The starting design was a nanobody that sat against phosphoheptose isomerase mainly through its CDR2 and CDR3 loops.

Target sequence: MKYVVDIDGTICFPGEGDAVYTHARPREDRIRRINQLYIEGNEVIYLTSRGMGRYNNDRQKAHDEFYEFTKKQLCEWGCMFDALYLGKPSGDIYIDDKGVSDHEFFN

Starting nanobody: EVQLVESGGGLVQAGGSLRLSCAASGFTFSDYNMGWYRQAPGKQRVVVASINARSETIYPDSVKGRFTISRDNAKNTVYLQMNSLKPEDTAVYYCAKVSFRGTRAEHHWGQGTQVTVSS

A model of the two together, with the target as the first chain:
Amino acid sequence: MKYVVDIDGTICFPGEGDAVYTHARPREDRIRRINQLYIEGNEVIYLTSRGMGRYNNDRQKAHDEFYEFTKKQLCEWGCMFDALYLGKPSGDIYIDDKGVSDHEFFN
Amino acid sequence: EVQLVESGGGLVQAGGSLRLSCAASGFTFSDYNMGWYRQAPGKQRVVVASINARSETIYPDSVKGRFTISRDNAKNTVYLQMNSLKPEDTAVYYCAKVSFRGTRAEHHWGQGTQVTVSS
Repeated sequence: MKYVVDIDGTICFPGEGDAVYTHARPREDRIRRINQLYIEGNEVIYLTSRGMGRYNNDRQKAHDEFYEFTKKQLCEWGCMFDALYLGKPSGDIYIDDKGVSDHEFFN
Repeated sequence: EVQLVESGGGLVQAGGSLRLSCAASGFTFSDYNMGWYRQAPGKQRVVVASINARSETIYPDSVKGRFTISRDNAKNTVYLQMNSLKPEDTAVYYCAKVSFRGTRAEHHWGQGTQVTVSS
């Protein structure tokens, strides 16, 4: 099965202010759950809106600024994944027929 | 050039143990996640153990409690201790380095080492 997983608020607690990403704290129990999906043969993709609000949804600028940092951070947290994508449009609510809230998935 | 060389395979009776080794070169070993995979005849190559740069480990349920992955960053070597071996563990075992090409993960494989578990 293929899982597309958000980062901030989902597998980490975001930092404050200018340190929203650099001081994010991993949610280790959730990361272990996602890693277990990966090791059992599922495809894991991280998709994040990091940088999209800062750059008014300019996907290339968000990618150029935050991709390498985000990849390194996921690796340092021990996340296992098949791909990482930035460029998710920043929004307040995501409506999708395949969507599951983090609260519902991890409880 | 990335090189991964597996060793330690062989023939063992069910219930026995084997220890596999993988010597790594051509990259900064301590920075990368490493894994052990296996492929039985006619089947897909599947992961049986993973260890990250922080030495945290994870296993699929089929081998959990029987297999242990470890790493020695000073020797650029990853190990797989296999205990309580069963005939269904018979496969070619591959060491893997996981890195990224663009947005996607890419595996670098060793040559493999045969493990045969007799009943």

CDR2 and nearby framework residues lay against the target's Met80 and the helix carrying Asn35, Gln36 and Ile39. CDR3 ran beside a target strand, pairing its backbone with those of Asp82 and Leu84. Numbering is sequential along each chain and follows no antibody scheme.

All structures here, and all verdicts on binding, came from computation rather than measurement. Each nanobody mutant was built on and compared with the reference, the best design up to that point.

The first mutant had tryptophan in place of Arg54, which hydrogen-bonded to the backbone of target Glu76. It came out far behind in the prediction. No reliable binding pose emerged, so perhaps a rigid ring could not stand in for the flexible, charged arginine.

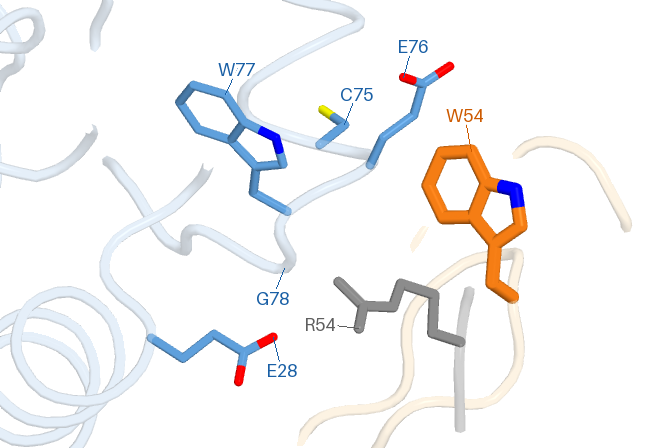
Tryptophan in place of Arg54 near target Glu28, Glu76 and Trp77, with the old side chain gray, the new one orange and the target's residues blue. The close-ups each come from a single predicted structure, whose polar contacts are dashed; the text counts only contacts that most of the models share.

Next came leucine in place of Ala53, which had no lasting contact, and tyrosine in place of Ile58, which rested on target Asn35, Gln36, Ile39 and Met80. The modelled interaction got stronger, and this became the reference. Leu53 reached target Cys75, while Tyr58 traded Gln36 for Arg32 and hydrogen-bonded to Asn35. The nanobody's Asn52 also gained a hydrogen bond to the backbone of target Gly78, and its Arg54 a salt bridge to target Glu28. Together, the larger side chains probably seated CDR2 more snugly.

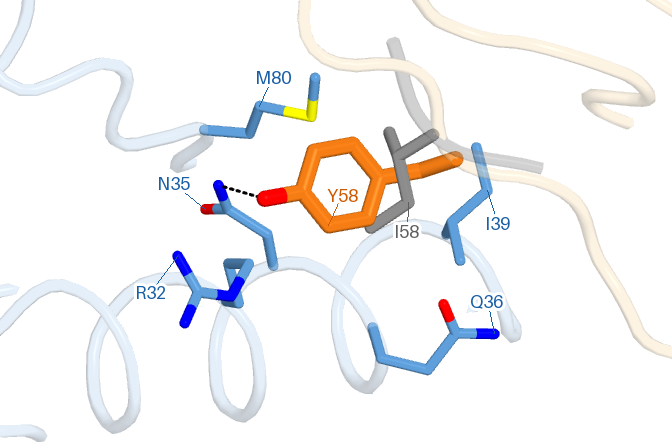
Tyrosine in place of Ile58, among target Arg32, Asn35, Ile39 and Met80.

Serine in place of Asn52, isoleucine in place of Leu53 and aspartate in place of Arg54 changed a stretch touching target Glu28, Cys75, Trp77, Gly78 and Met80. This was predicted to destabilize the complex greatly. The nanobody shifted and lost hydrogen bonds to target Glu40 and Tyr85. Ser52 only grazed Gly78, Ile53 lay on Glu76, and Asp54 had no steady partner, plausibly because Glu28 repelled it.

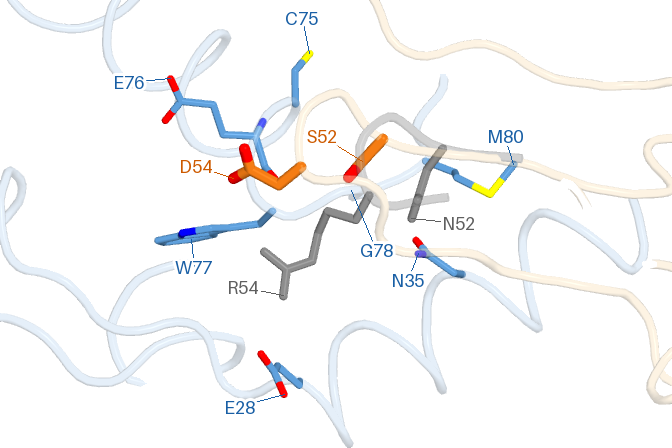
Aspartate in place of Arg54 and serine in place of Asn52, near target Glu28 and Gly78.

Another mutant put phenylalanine in place of Tyr58, the hydrogen-bond partner of target Asn35, and leucine in place of Arg104, which formed a salt bridge with target Glu43, touched Ala83 and hydrogen-bonded to Tyr85. The modelled interaction got much weaker. Phe58 kept most of its packing without the hydrogen bond, and Leu104 merely brushed the target. The lost polar contacts were the likely cost.

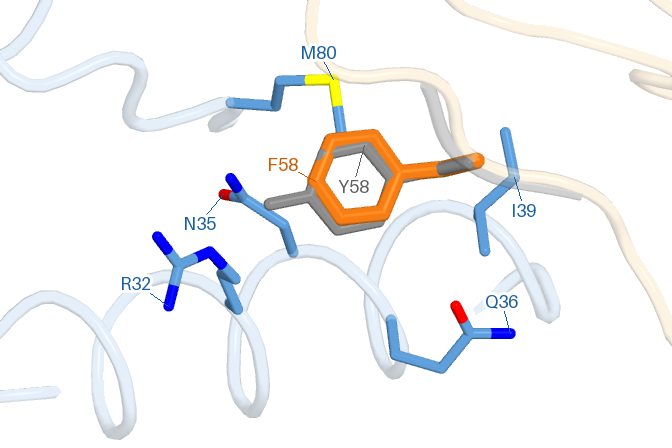
Phenylalanine in place of Tyr58, beside target Asn35, Ile39 and Met80.

Glutamate in place of Tyr58, which lay on the target helix, was paired with tryptophan in place of Gly102, whose backbone hydrogen-bonded to target Tyr67. The pair was expected to hurt badly, and the pose became uncertain. A charge beside hydrophobic Ile39 and Met80 on the target, or crowding in CDR3, could have been responsible.

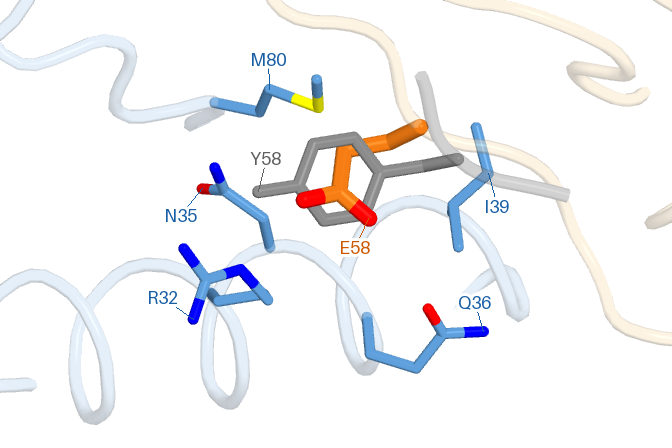
Glutamate in place of Tyr58, facing target Arg32, Ile39 and Met80.

Methionine in place of Ser50 and tryptophan in place of Tyr58 changed residues touching target Met80, while asparagine in place of Ala105 changed the backbone partner of target Asp82. The mutant came out behind in the prediction. Yet Met50 added target Ile39, Trp58 added Gln36, and Asn105 hydrogen-bonded to Tyr38 and the Phe81 backbone. The hydrogen bond to target Asn35 was gone, but the contacts did not clearly explain the decline.

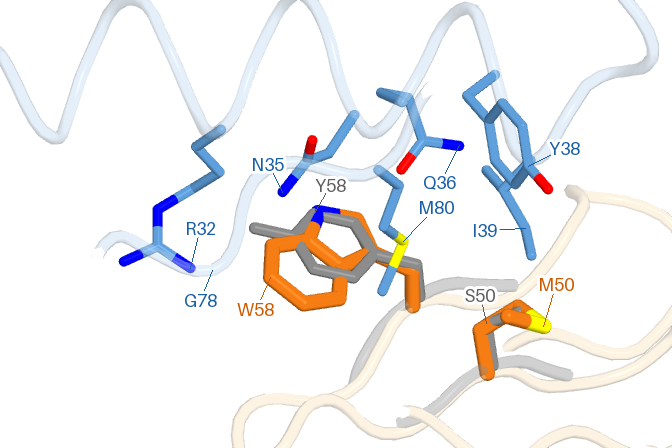
Tryptophan in place of Tyr58 and methionine in place of Ser50, near target Asn35, Ile39 and Met80.

Proline in place of Asn33, a CDR1 residue grazing target Cys79 and Met80, came with methionine in place of Asn52 and tryptophan in place of Arg54, both neighbors of target Gly78. Predicted binding fell sharply, with no dependable pose. Removing the side chains that bonded to target Gly78 and Glu28 may have loosened CDR2, and proline may have distorted CDR1.

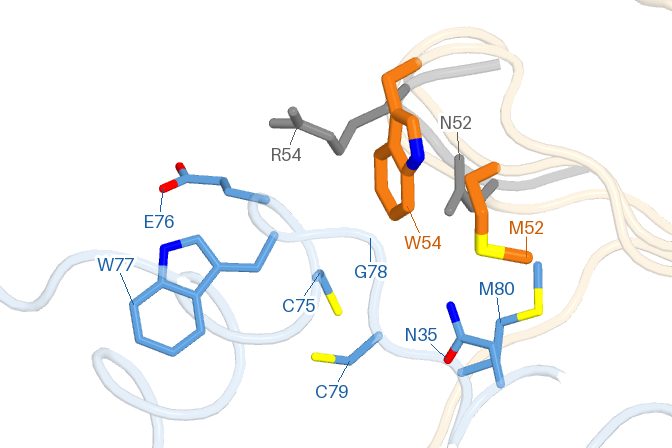
Tryptophan in place of Arg54 and methionine in place of Asn52, overlaid on the reference pose near target Trp77 and Gly78.

Isoleucine in place of Ser50, arginine in place of Asn52 and phenylalanine in place of Tyr58 all altered residues resting on target Met80. The combination was expected to hurt severely. The nanobody could not be placed reliably, possibly because the bulkier residues at 50 and 52 crowded that patch.

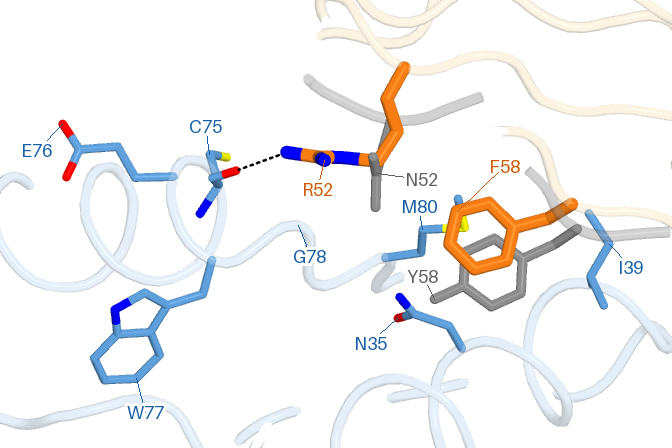
Phenylalanine in place of Tyr58 and arginine in place of Asn52, around target Asn35, Gly78 and Met80.

The next mutant carried tryptophan in place of Leu53, leucine in place of Tyr58 and leucine in place of Gly102, whose target partners included Cys75, Asn35 and Tyr67, respectively. It trailed far behind in the prediction. Without a trustworthy pose, the contacts could not say which edit mattered.

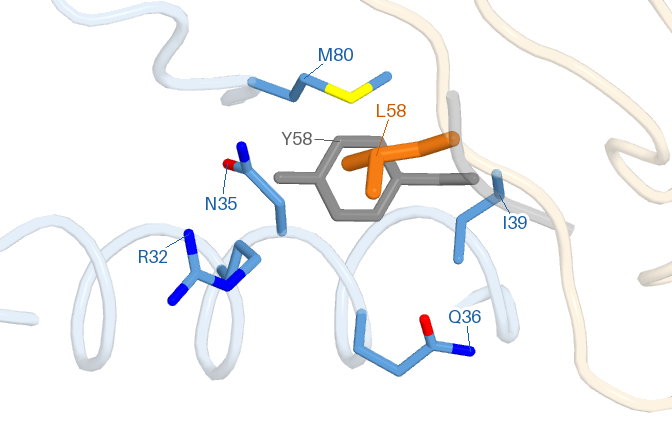
Leucine in place of Tyr58, next to target Asn35, Ile39 and Met80.

Lysine in place of Arg54, the partner of target Glu28, was combined with glutamate in place of Phe100, which leaned on target Lys71 and Phe81, and isoleucine in place of Ala105, beside target Asp82. The modelled interaction weakened drastically and the pose was unresolved. Since lysine kept the positive charge, the CDR3 edits seemed the likelier cause.

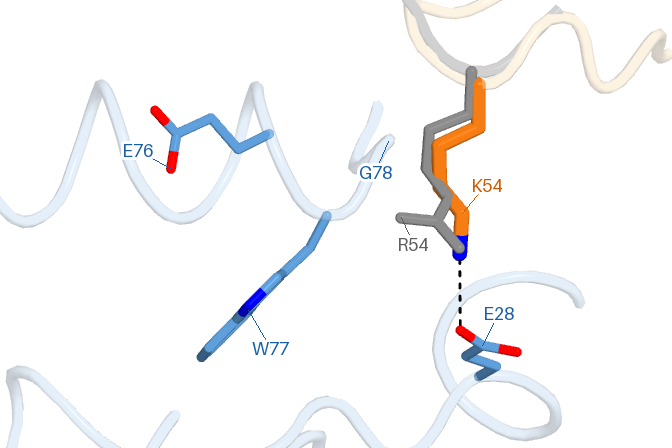
Lysine in place of Arg54, by target Glu28, Trp77 and Gly78.

Isoleucine in place of Arg104 and tyrosine in place of Ala105 changed the residues bonded to target Glu43, Tyr85 and Asp82. They were predicted to destabilize the complex heavily, and no clear pose remained. Losing the salt bridge while adding a ring beside the paired backbones may have dislodged CDR3.

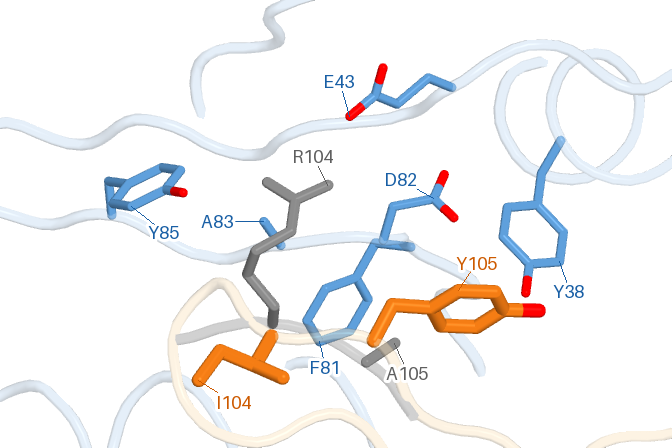
Tyrosine in place of Ala105 and isoleucine in place of Arg104, overlaid on the reference pose near target Glu43, Asp82 and Tyr85.

Leucine in place of Ile51, which skimmed target Met80, accompanied valine in place of Gly102, bonded to target Tyr67, and serine in place of Thr103, which touched target Tyr67, Leu84 and Tyr85. The modelled interaction got weaker. Leu51 made no lasting contact, and although the backbone bonds at 102 and 103 survived, Ser103 no longer rested on Tyr67. Threonine's missing methyl group may have contributed.

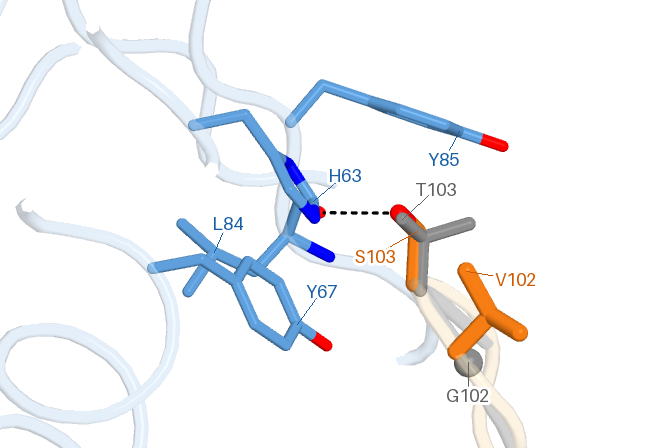
Serine in place of Thr103 and valine in place of Gly102, with target Tyr67, Leu84 and Tyr85.

Then came glutamate in place of Ile51, at the fringe of target Met80, lysine in place of Arg54, which met target Glu28, Trp77 and Gly78, and glycine in place of Thr57, which had no regular partner. This mutant came out far ahead in the prediction and became the reference. The contacts were essentially unchanged and did not explain the gain. Glycine may have let CDR2 adopt a more comfortable backbone shape.

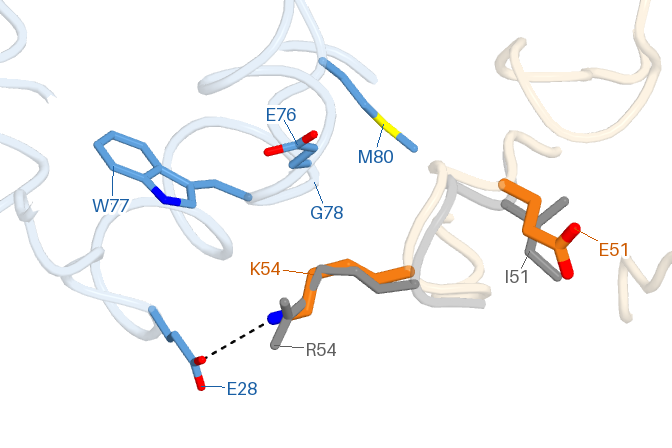
Lysine in place of Arg54 and glutamate in place of Ile51, near target Glu28, Trp77 and Met80.

Arginine in place of Lys54, the partner of target Glu28, was tried with phenylalanine in place of Tyr58, the partner of target Asn35. Predicted binding held about level, and the reference stayed. Arg54 kept the salt bridge and bonded to the backbone of target Glu76, while Phe58 kept the packing but lost the hydrogen bond. Unless the edits offset each other, tyrosine's hydroxyl mattered little, which cast suspicion on Leu104 in the earlier pairing with Phe58.

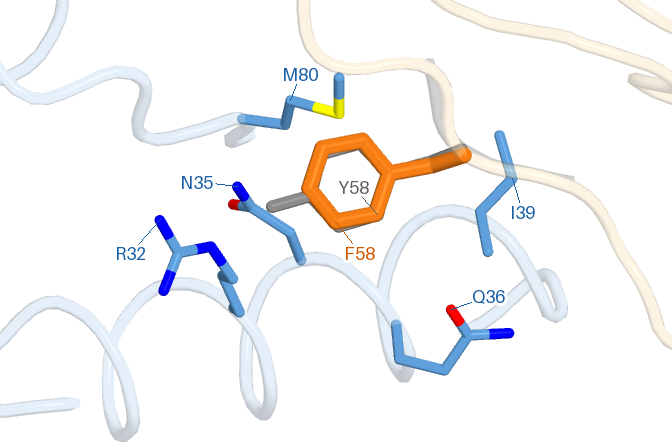
Phenylalanine in place of Tyr58, against target Arg32, Asn35 and Ile39.

Serine in place of Phe100 and tryptophan in place of Arg104 replaced the ring on target Lys71 and Phe81 and the charge facing target Glu43. The pair was expected to hurt a great deal. No pose was convincing, perhaps because CDR3 had lost both hydrophobic and ionic anchoring.

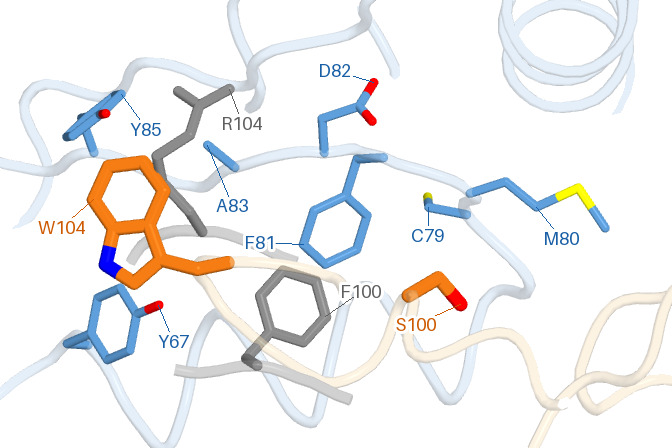
Tryptophan in place of Arg104 and serine in place of Phe100, near target Phe81, Ala83 and Tyr85.

Leucine in place of Asn52, isoleucine in place of Leu53 and asparagine in place of Tyr59 changed residues contacting target Gly78, Cys75 and Gln36, respectively. The modelled interaction became far weaker, leaving the pose in doubt. One possible reason was that leucine could not make asparagine's hydrogen bond.

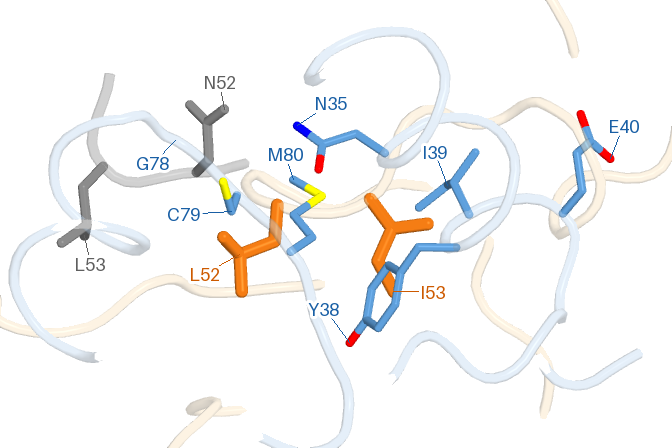
Leucine in place of Asn52 and isoleucine in place of Leu53, overlaid on the reference pose near target Gly78 and Met80.

Tryptophan in place of Glu56, which lightly touched target Arg32 and Met80, went with lysine in place of Arg104, the partner of target Glu43 and Tyr85. The prediction put this mutant far behind, without a settled pose. Lysine may have lacked arginine's reach and hydrogen-bonding geometry, though the tryptophan could equally have been responsible.

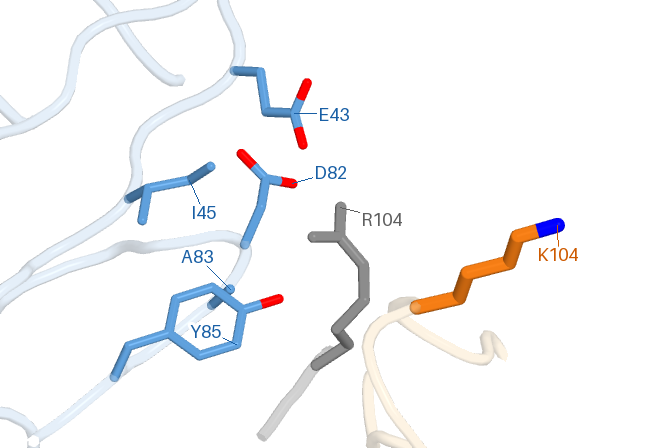
Lysine in place of Arg104, overlaid on the reference pose beside target Glu43 and Tyr85.

Isoleucine in place of Glu51, which only grazed target Met80, restored the starting residue. The edit was predicted to stabilize the complex, giving a new reference. Ile51 touched Met80 just as lightly, so the benefit may have come from hydrophobic packing within the nanobody. By inference, the earlier large gain came from Lys54, Gly57 or both, in spite of Glu51.

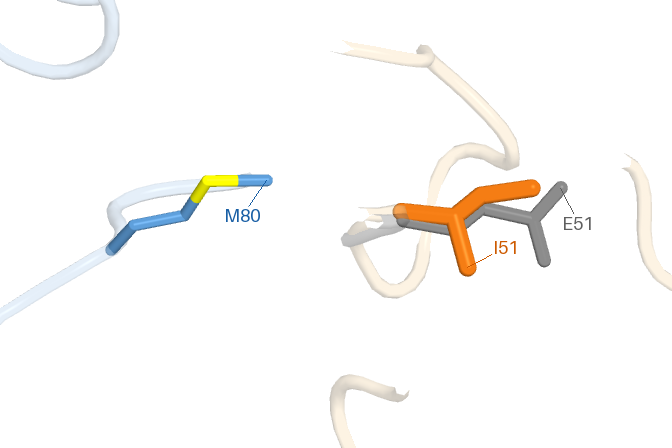
Isoleucine in place of Glu51, near target Met80.

Tryptophan in place of Ile51 and tryptophan in place of Glu56, both at the edge of target Met80, joined phenylalanine in place of Asn52, which bonded to target Gly78. Modelled binding dropped steeply, and no credible pose was found. So much aromatic bulk probably overfilled CDR2.

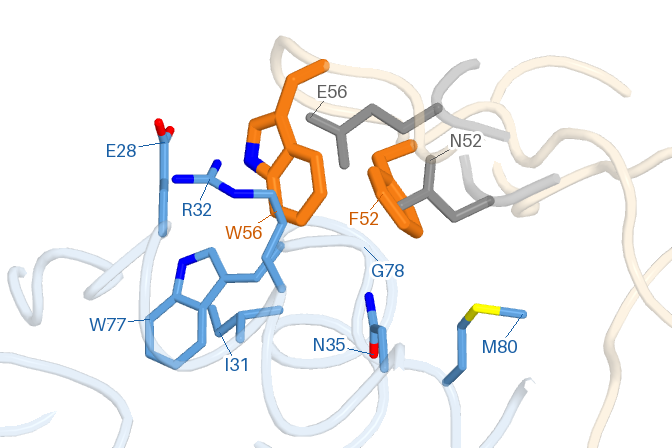
Phenylalanine in place of Asn52 and tryptophan in place of Glu56, near target Arg32, Gly78 and Met80.

The best design overall was the reference with Ile51 restored, which ranked far ahead of the start in the prediction. It carried leucine in place of Ala53, lysine in place of Arg54, glycine in place of Thr57 and tyrosine in place of Ile58.

Final nanobody: EVQLVESGGGLVQAGGSLRLSCAASGFTFSDYNMGWYRQAPGKQRVVVASINLKSEGYYPDSVKGRFTISRDNAKNTVYLQMNSLKPEDTAVYYCAKVSFRGTRAEHHWGQGTQVTVSS

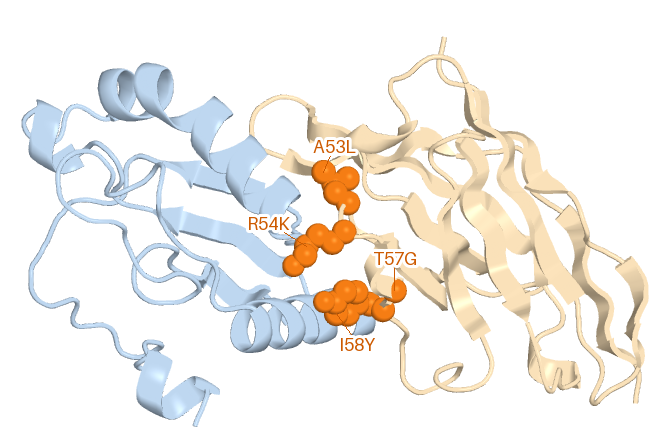
The whole final complex, with the target pale blue, the nanobody pale orange and the side chains that differ from the start as orange spheres.

Against this target, the predictions favored a CDR2 with asparagine at 52 to bond to the backbone of target Gly78, leucine at 53 against target Cys75, and lysine or arginine at 54 facing target Glu28. At 58 they favored tyrosine, or possibly phenylalanine, lying across the target helix and Met80. Isoleucine at 51 and perhaps glycine at 57 were expected to help despite making little or no contact.

In CDR3, the predictions favored keeping the ring of Phe100 on target Lys71 and Phe81, Arg104 on target Glu43 and Tyr85, and compact Gly102, Thr103 and Ala105 where the backbone made the hydrogen bonds. They argued against tryptophan at 54 and, less certainly because those edits came in groups, against replacing Asn52 or Arg104, putting acidic residues at 54, 58 or 100, or adding bulk at 50, 56, 102 or 105.